The starting design was a nanobody (VHH) directed at D,D-heptose 1,7-bisphosphate phosphatase, resting mainly through its CDR3 loop on a target strand and the helices around it.

Target sequence: MKEAAVKLLILDRDGVINEDRPDFVKSPDEWLPIPGSLEAVSELSRAGYLLVVATNQSAIGRGIFDMATLNAIHAKLHRSVAESGGHIDAIFFCPHAPDAGCACRKPLPGMVLDIAKRFHVAPADCLMVGDSLRDLQAVSAVGGKPLLVRTGNGAKTEAKGDLPAGTQVFDNLAAVAQWLLHRPHPDAPARDAA

Starting design: QVQLQESGGGLVQAGDSLRLSCAASGRTLSTYSMGWFRQAPGKEREFVAASGIYTYYADSVKGRFTISRNNAKNTVYLQMNSLKPEDTAVYYCVAVTAMIIGGLPRRGFYDYWGQGTQVTVSS

Computed backbone of the complex, before any changes:
Amino acid sequence: MKEAAVKLLILDRDGVINEDRPDFVKSPDEWLPIPGSLEAVSELSRAGYLLVVATNQSAIGRGIFDMATLNAIHAKLHRSVAESGGHIDAIFFCPHAPDAGCACRKPLPGMVLDIAKRFHVAPADCLMVGDSLRDLQAVSAVGGKPLLVRTGNGAKTEAKGDLPAGTQVFDNLAAVAQWLLHRPHPDAPARDAA
Amino acid sequence: QVQLQESGGGLVQAGDSLRLSCAASGRTLSTYSMGWFRQAPGKEREFVAASGIYTYYADSVKGRFTISRNNAKNTVYLQMNSLKPEDTAVYYCVAVTAMIIGGLPRRGFYDYWGQGTQVTVSS
């Protein structure tokens, strides 16, 4: 059976869903939602979007914390999203230190490619929301569309410039959600001209 | 590498119950990313249940089958109640890698497959 076109949004975690920390999010208590982000996730989820997180978690490879800690943080993420009426379909993470030579750490596109494969979306059709240049580069490297939010490090990222071509900028995840929910979808009925 | 070992299959009569178990060994997998598929003779493998962040069931087993898990043992269970002859199949335990938390009820999402255990339900 052929499926309808998949509505997929790839999200960075830190600076998009939850407040960023320069010294890593190291426990559930340090994982704090950005105002409006959980509501945005809920709206997108209820509208039929598959929501997939792609996050660099080098604290694992650096030995700062272990998988049990990461799982506890992500349990709070899932619980908080569920309490707002939404869900996250999967969390992809890269555990490697920056100099490990892996293929998955953003700005490399390894996680984007794996997500695209598993969710049956062409890499060039991927949308990715991030707050840093490496998020935008990871999706742009495979022809997808980078969406920058000004939360987290995003205002600094915008101010530095040199964003990948075609990057669209939003104040926060809520603004991304409003844009997605009010644009034509490939399988949606055409709207009448005014 | 992850190895999955199913147990608990057998021959039962319609209306009976069975409990399948699946233990993961080798590299540790997150127990939030395990599930079950089945394959009846001459048919393609089909999704049965998944235990991740969310629990999913195929429509054909909802209300009769319950997936559960023991996270400390990397073990997932499938309690199968009110069995019907159409439940006859080889049941496969499935898992997704530890670098992915959560899983969808899609065949291609899972990286590891067990050898399967036969469940036969006679009328």
């Amino acid at each position: 059976m052929k499926e309808a076109a998949v509505k997929l949004l790839i999200l960075d975690r830190d600076g998009v869903i939850n407040e960023d920390r320069p010294d890593f999010v190291k426990s559930p208590d340090e994982w704090l939602p950005i105002p409006g982000s959980l509501e945005a996730v809920s709206e997108l989820s209820r509208a039929g979007y598959l929501l997939v997180v792609a996050t660099n978690q080098s604290a694992i490879g650096r030995g700062i914390f272990d998988m049990a800690t990461l799982n506890a943080i992500h349990a709070k993420l899932h619980r908080s999203v569920a309490e707002s009426g939404g869900h996250i379909d999967a969390i992809f993470f890269c555990p490697h230190a920056p100099d490990a030579g892996c293929a998955c750490r953003k700005p490399l596109p390894g996680m984007v490619l794996d997500i695209a494969k598993r969710f049956h979306v062409a890499p060039a059709d991927c949308l990715m929301v991030g707050d840093s240049l490496r998020d935008l580069q990871a999706v742009s490297a495979v022809g997808g569309k980078p969406l920058l939010v000004r939360t987290g490090n995003g205002a600094k990222t915008e101010a530095k410039g040199d964003l990948p071509a075609g990057t669209q900028v939003f104040d926060n995840l809520a603004a991304v959600a409003q844009w997605l929910l009010h644009r034509p979808h490939p399988d949606a009925p055409a709207r009448d001209a005014a | 590498q992850v190895q999955l070992q199913e147990s608990g299959g057998g021959l039962v009569q319609a209306g009976d119950s069975l409990r399948l178990s699946c233990a993961a060994s080798g590299r540790t997998l997150s127990t939030y990313s395990m599930g079950w598929f089945r394959q009846a003779p001459g048919k393609e493998r089909e999704f049965v249940a998944a235990s991740g962040i969310y629990t999913y069931y195929a429509d054909s087993v909802k209300g009769r089958f319950t997936i559960s898990r023991n996270n400390a043992k990397n073990t997932v269970y499938l309690q199968m109640n009110s069995l019907k002859p159409e439940d006859t199949a080889v049941y496969y335990c499935v898992a997704v890698t530890a670098m992915i938390i959560g899983g969808l009820p899609r065949r291609g999402f899972y990286d590891y497959w067990g050898q399967g255990t036969q469940v036969t339900v006679s009328s």

Residues are numbered sequentially along each chain, not by an antibody scheme. All structures and binding effects here are model predictions, and experiments might show otherwise.

In CDR3, M99 and I101 made backbone-to-backbone hydrogen bonds with target F93 and I91, respectively. M99 also lay against target F93 and P95, I100 against F92 and R118, I101 against H74 and F93, and L104 against D89 and F119. Binder F109 leaned on target R118 and F119 and made a backbone hydrogen bond to R118, which also formed a salt bridge with binder D111. In CDR2, I53 met target H78 and Y54 met target H87.

## Variant 1: F109→M

The CDR3 replacement F109→M ranked far worse than the starting design, which remained the template, the running best on which each variant was built. The phenyl ring had rested on target R118 and F119, and with methionine the nanobody could not be placed reliably. A flexible chain may be a poor substitute for a flat ring against this helix.

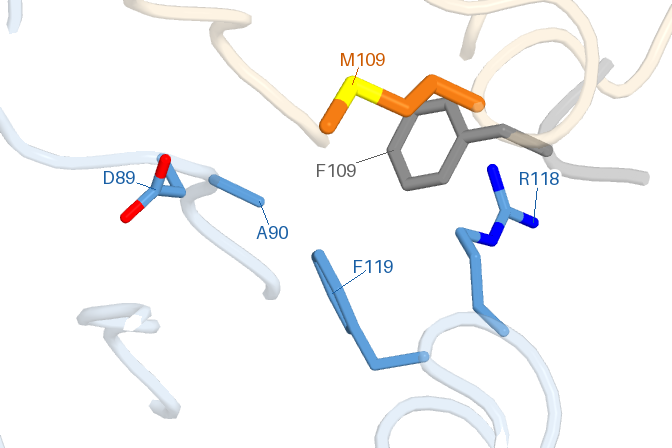
F109→M, with the old side chain in gray, the new one in orange and target D89, A90, R118 and F119 in blue. These views use one predicted model apiece and draw its polar contacts as dashes; the text follows the consensus of the predictions, so the two can differ.

## Variant 2: I100→F

I100→F, also in CDR3, gave a poorer predicted binder and was dropped. Isoleucine had touched both target F92 and R118, whereas the variant had no dependable pose. Both side chains are hydrophobic, so the ring's size or shape was the likelier problem.

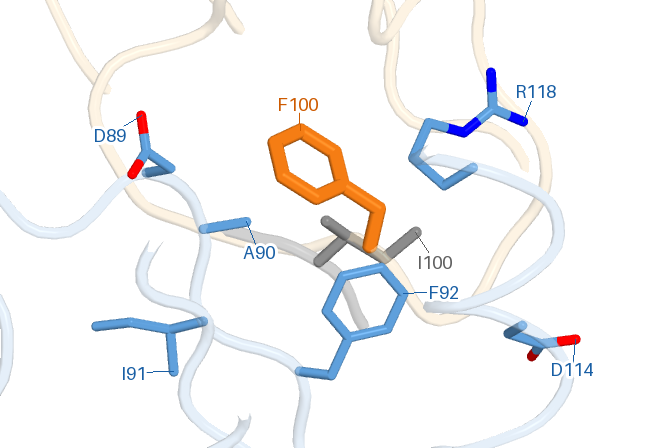
I100→F beside target I91, F92, D114 and R118.

## Variant 3: M99→Y/G102→L

With M99→Y/G102→L in CDR3, the design ranked better and became the template. Y99 kept the backbone bond to target F93 and the contacts with F93 and P95, and its ring also reached target H96. L102 brushed target D89 and A90, where glycine had made no lasting contact.

Elsewhere, binder G103 gained a backbone-to-backbone hydrogen bond with target D89, R106 met target F119, and F109 reached target F92. Binder Y54 left target H87, and L104 left target D89 and F119. Wider aromatic contact and longer backbone pairing may both have helped, but neither replacement was tested alone.

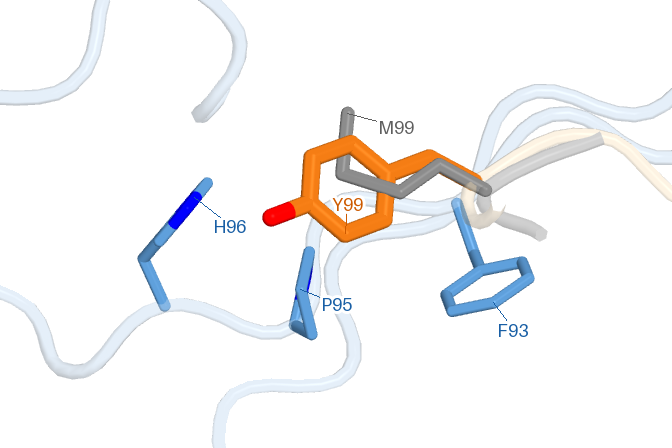
M99→Y beside target F93, P95 and H96.

## Variant 4: I100→F/D111→Y

The CDR3 pair I100→F/D111→Y ranked far worse than the new template and yielded no trustworthy complex. It repeated the unfavorable ring near target F92 and removed the carboxylate that had paired with target R118. Losing that salt bridge plausibly added to the harm.

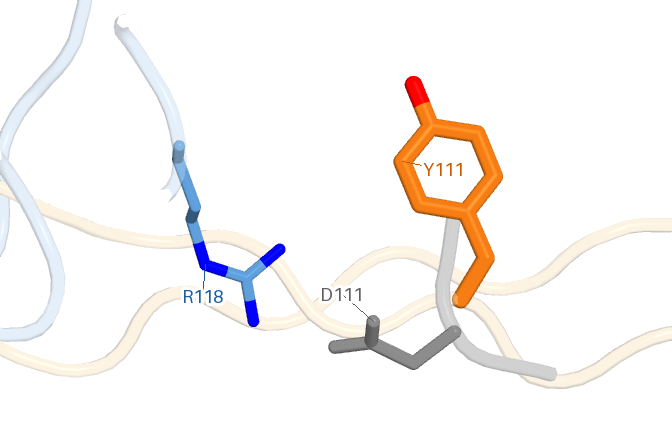
D111→Y near target R118, with the variant laid onto the template's pose.

## Variant 5: I53→K/I101→L

Combining I53→K in CDR2 with I101→L in CDR3 made a much poorer predicted binder, whose position was uncertain. In the template, I53 lay on target H74 and A75, and I101 on target H74 and F93. Lysine brought a charge to this patch and leucine moved a branch point within it, so either could have been responsible.

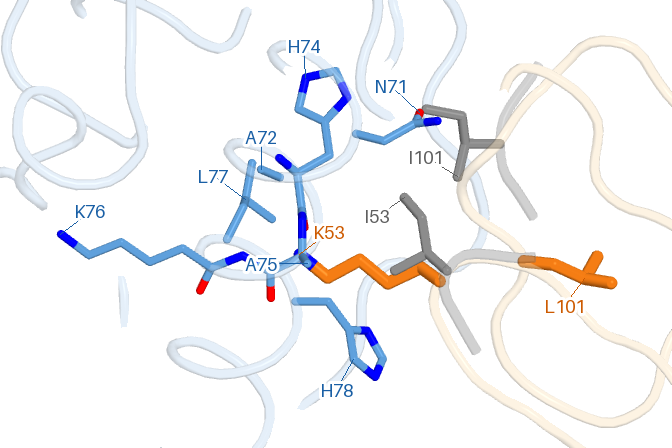
I53→K/I101→L laid onto the template's pose, near target N71, H74, A75 and H78.

## Variant 6: L102→W

L102→W in CDR3 ranked far worse. Leucine had only grazed target D89 and A90, yet tryptophan left the complex without a reliable arrangement. The large indole may have disturbed the backbone bonds made by its binder neighbors, I101 and G103. A light contact need not mean spare room.

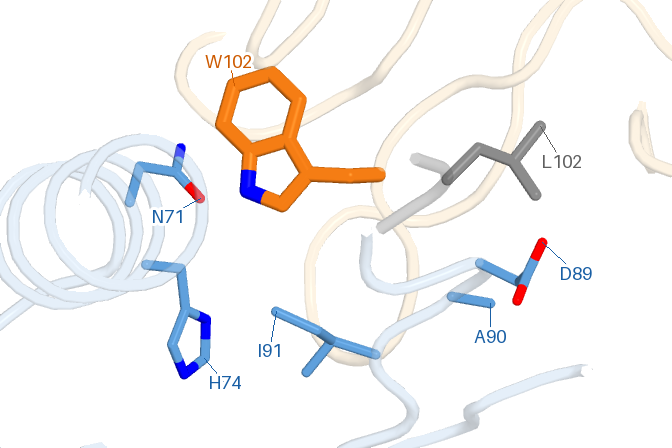
L102→W laid onto the template's pose, near target H74, D89, A90 and I91.

## Variant 7: Y56→E/F109→D

Y56→E/F109→D, which put acids in CDR2 and CDR3, was a far poorer predicted binder with no settled pose. Y56 had made no consistent target contact, while F109 had covered target F92, R118 and F119. Losing that ring is the likelier cause, given variant 1, although a cost from E56 cannot be excluded.

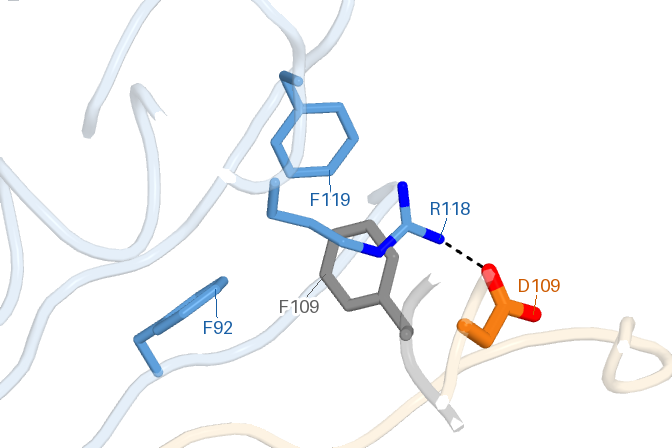
F109→D beside target F92, R118 and F119.

## Variant 8: I53→L

The CDR2 replacement I53→L ranked better and was carried forward. Isoleucine had sat against target H74 and A75, and leucine instead met H78, one turn along the same helix. The two side chains match in size and are both nonpolar, which suggests that leucine's branching suited this surface better.

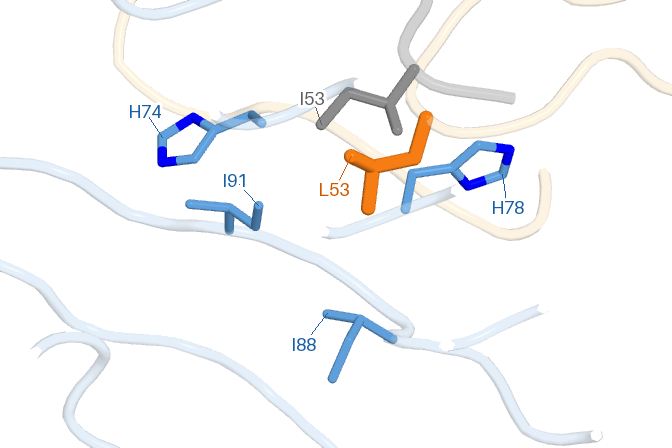
I53→L near target H74, H78, I88 and I91, with the old binder laid onto the new pose.

## Variant 9: L53→E/F109→Y

Against the updated template, L53→E/F109→Y ranked much worse. Binder L53 had rested on target H78 and F109 on target F92, R118 and F119, but the variant could not be positioned with confidence. Both replacements added polarity where a nonpolar side chain had made contact, and this pair alone could not show which mattered.

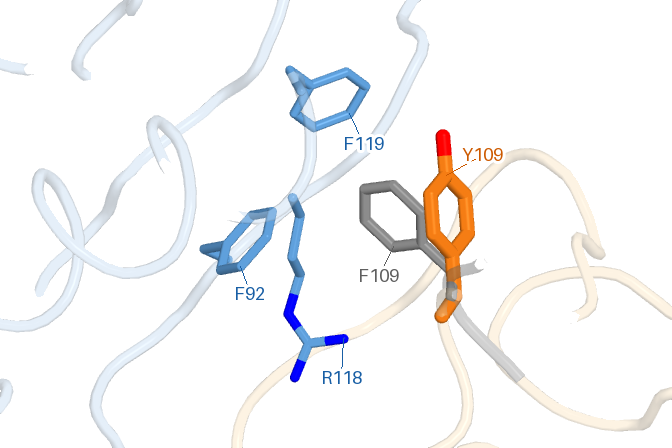
F109→Y, from the double replacement, beside target F92, R118 and F119.

## Variant 10: F109→Y

On its own, F109→Y was also a far poorer predicted binder. Y109 touched target F119 and made a backbone hydrogen bond to R118, but no longer lay against F92 or R118. Binder R106 lost target F119, while L104 picked up target H87. The added hydroxyl probably kept the ring from seating fully, and it could account for much of variant 9's result.

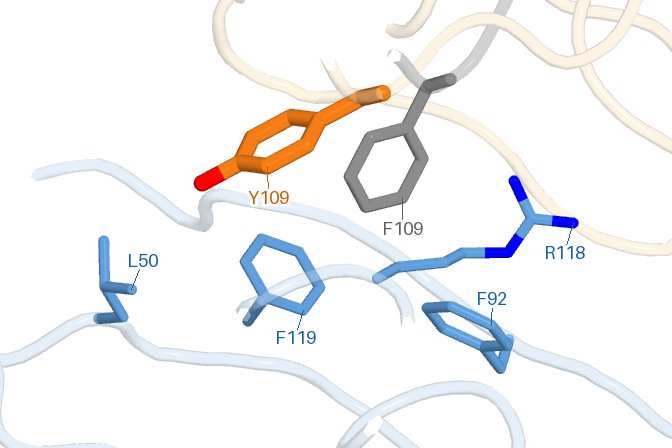
F109→Y among target L50, F92, R118 and F119.

## Variant 11: D111→Q

D111→Q, near the end of CDR3, ranked far worse and gave no reliable pose. Aspartate had formed the salt bridge with target R118. Glutamine can hydrogen-bond but is neutral and longer, so the result points to a need for the charge pair.

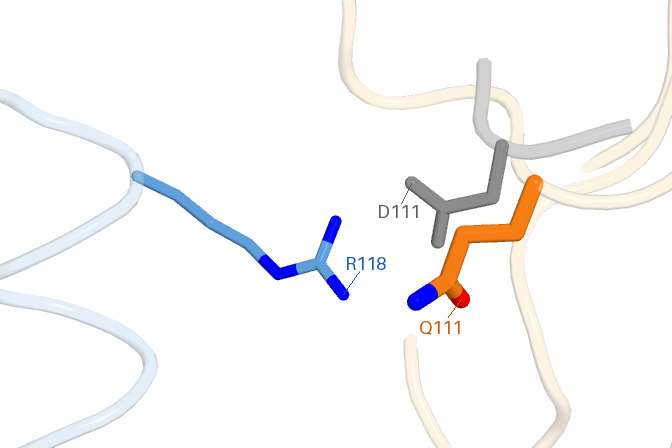
D111→Q beside target R118.

## Variant 12: T31→V/I100→V

T31→V/I100→V produced a poorer predicted binder, and the template stayed. Position 31, in CDR1, had no stable target contact with either side chain. In CDR3, V100 still touched target F92 but, being one carbon smaller, lost R118. That loss is the more direct explanation, though the replacements were not separated.

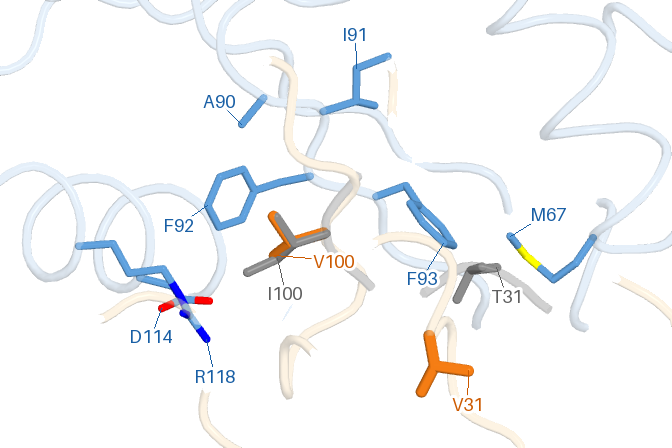
T31→V/I100→V with target M67, F92, F93 and R118.

## Variant 13: Y54→G

Removing a CDR2 side chain with Y54→G gave a better predicted binder, which became the template. Tyrosine had by then been lying on target H78, which glycine hardly reached. The contacts do not explain the gain, although glycine may have let the loop and neighboring L53 settle more easily.

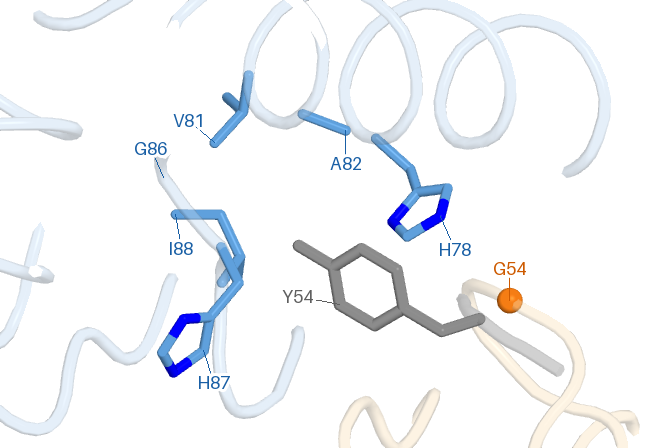
Y54→G near target H78, V81, A82 and H87.

## Variant 14: I100→W

I100→W in CDR3 ranked far below that template. In place of isoleucine's contacts with target F92 and R118, there was no convincing bound arrangement. Like phenylalanine before it, tryptophan was probably too bulky for the space between the target's strand and helix.

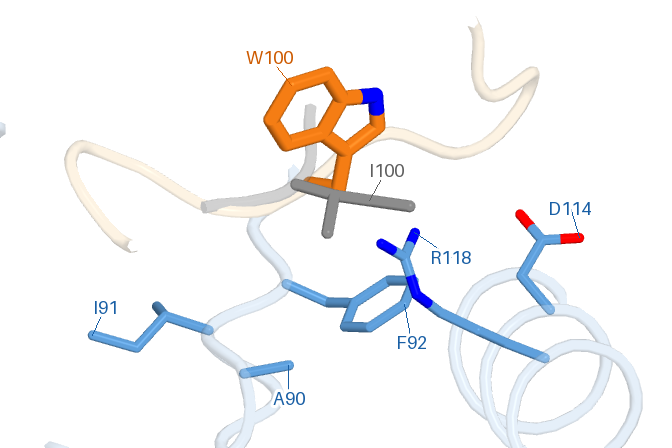
I100→W beside target I91, F92, D114 and R118.

## Variant 15: Y99→P/L102→F

The CDR3 variant Y99→P/L102→F was a much poorer predicted binder. P99 retained a backbone bond with target F93 and touched F93 and P95, but lost tyrosine's contact with H96. F102 skimmed target D89 and no longer A90, and binder F109 lost target F92. Proline's short, rigid ring or the larger residue at 102 may have shifted the loop.

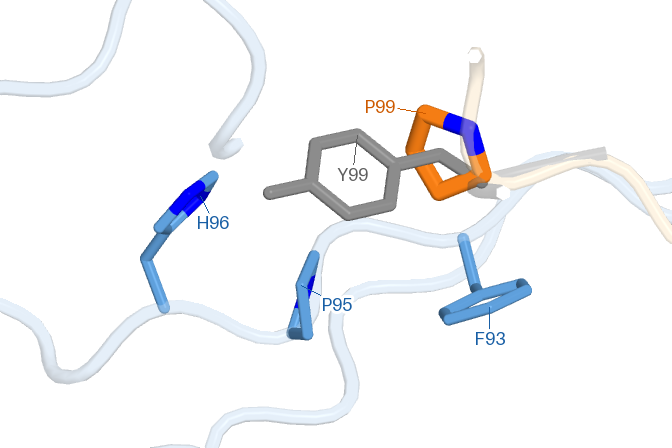
Y99→P beside target F93, P95 and H96.

## Variant 16: I101→L/D111→G

With I101→L/D111→G in CDR3, the design ranked far worse and its placement was unresolved. I101 had contacted target H74 and F93 while bonding to the backbone of I91, and D111 had paired with target R118. The missing charge could suffice, judging from variant 11, so the effect of leucine at 101 remained unknown.

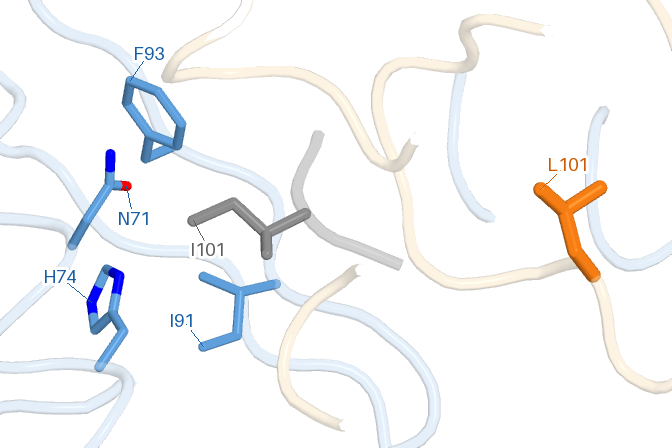
I101→L laid onto the template's pose, near target N71, H74, I91 and F93.

## Variant 17: I100→D

I100→D in CDR3 made a far poorer predicted binder, again without a dependable pose. Although target R118 offered a nearby positive charge, isoleucine had been supplying nonpolar contact with it and with F92. Burying a carboxylate there probably cost more than any charge pairing returned.

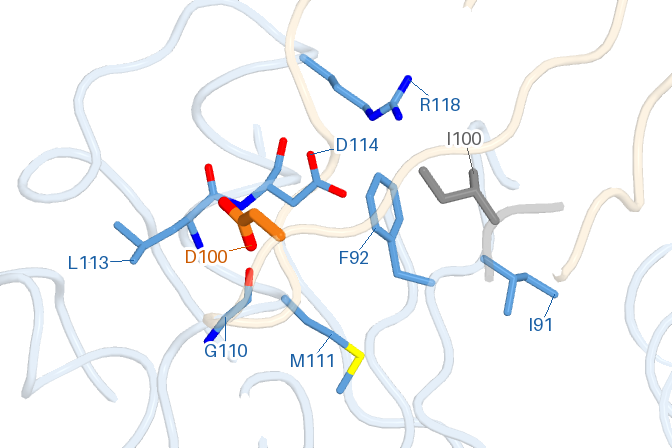
I100→D laid onto the template's pose, near target F92, D114 and R118.

## The final design and what the target wants

The best design overall was variant 13, carrying I53→L/Y54→G/M99→Y/G102→L. It ranked far better than the start, and its interface was predicted with confidence.

Final design: QVQLQESGGGLVQAGDSLRLSCAASGRTLSTYSMGWFRQAPGKEREFVAASGLGTYYADSVKGRFTISRNNAKNTVYLQMNSLKPEDTAVYYCVAVTAYIILGLPRRGFYDYWGQGTQVTVSS

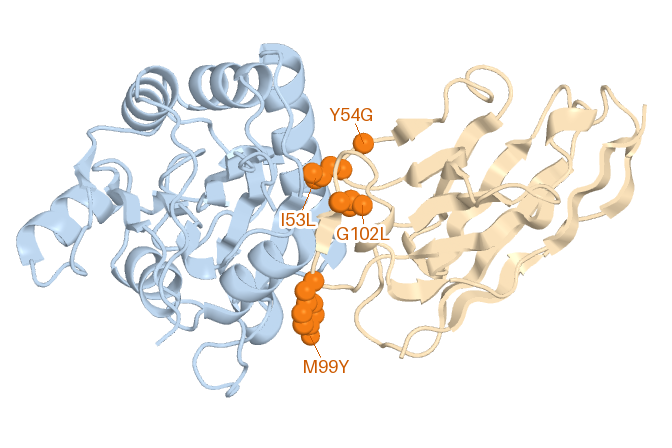
The final complex, with the target in pale blue, the binder in pale orange and the side chains that differ from the start as orange spheres.

The predictions favor a CDR3 that pairs its backbone with target F93, I91 and D89, through binder positions 99, 101 and 103. Around target F92, R118 and F119, they favor a medium-sized aliphatic residue at binder 100 (isoleucine), a plain phenyl ring at 109 and a negative charge at 111, with binder R106 also covering F119. Binder I101 sat against target H74 and F93 and is best retained, though it was never replaced alone. Tyrosine at 99, reaching target P95 and H96, was favored together with leucine at 102.

In CDR2, the predictions favor leucine at 53, which ended against target H78, I88 and I91, with glycine beside it. Binder L29, Y32 and L104 completed the interface at target M67, N71 and H87, respectively, but were not varied. The changes to avoid, by these predictions, are aromatic or acidic residues at 100, tryptophan at 102, even conservative replacements of F109, and loss of the salt bridge to target R118.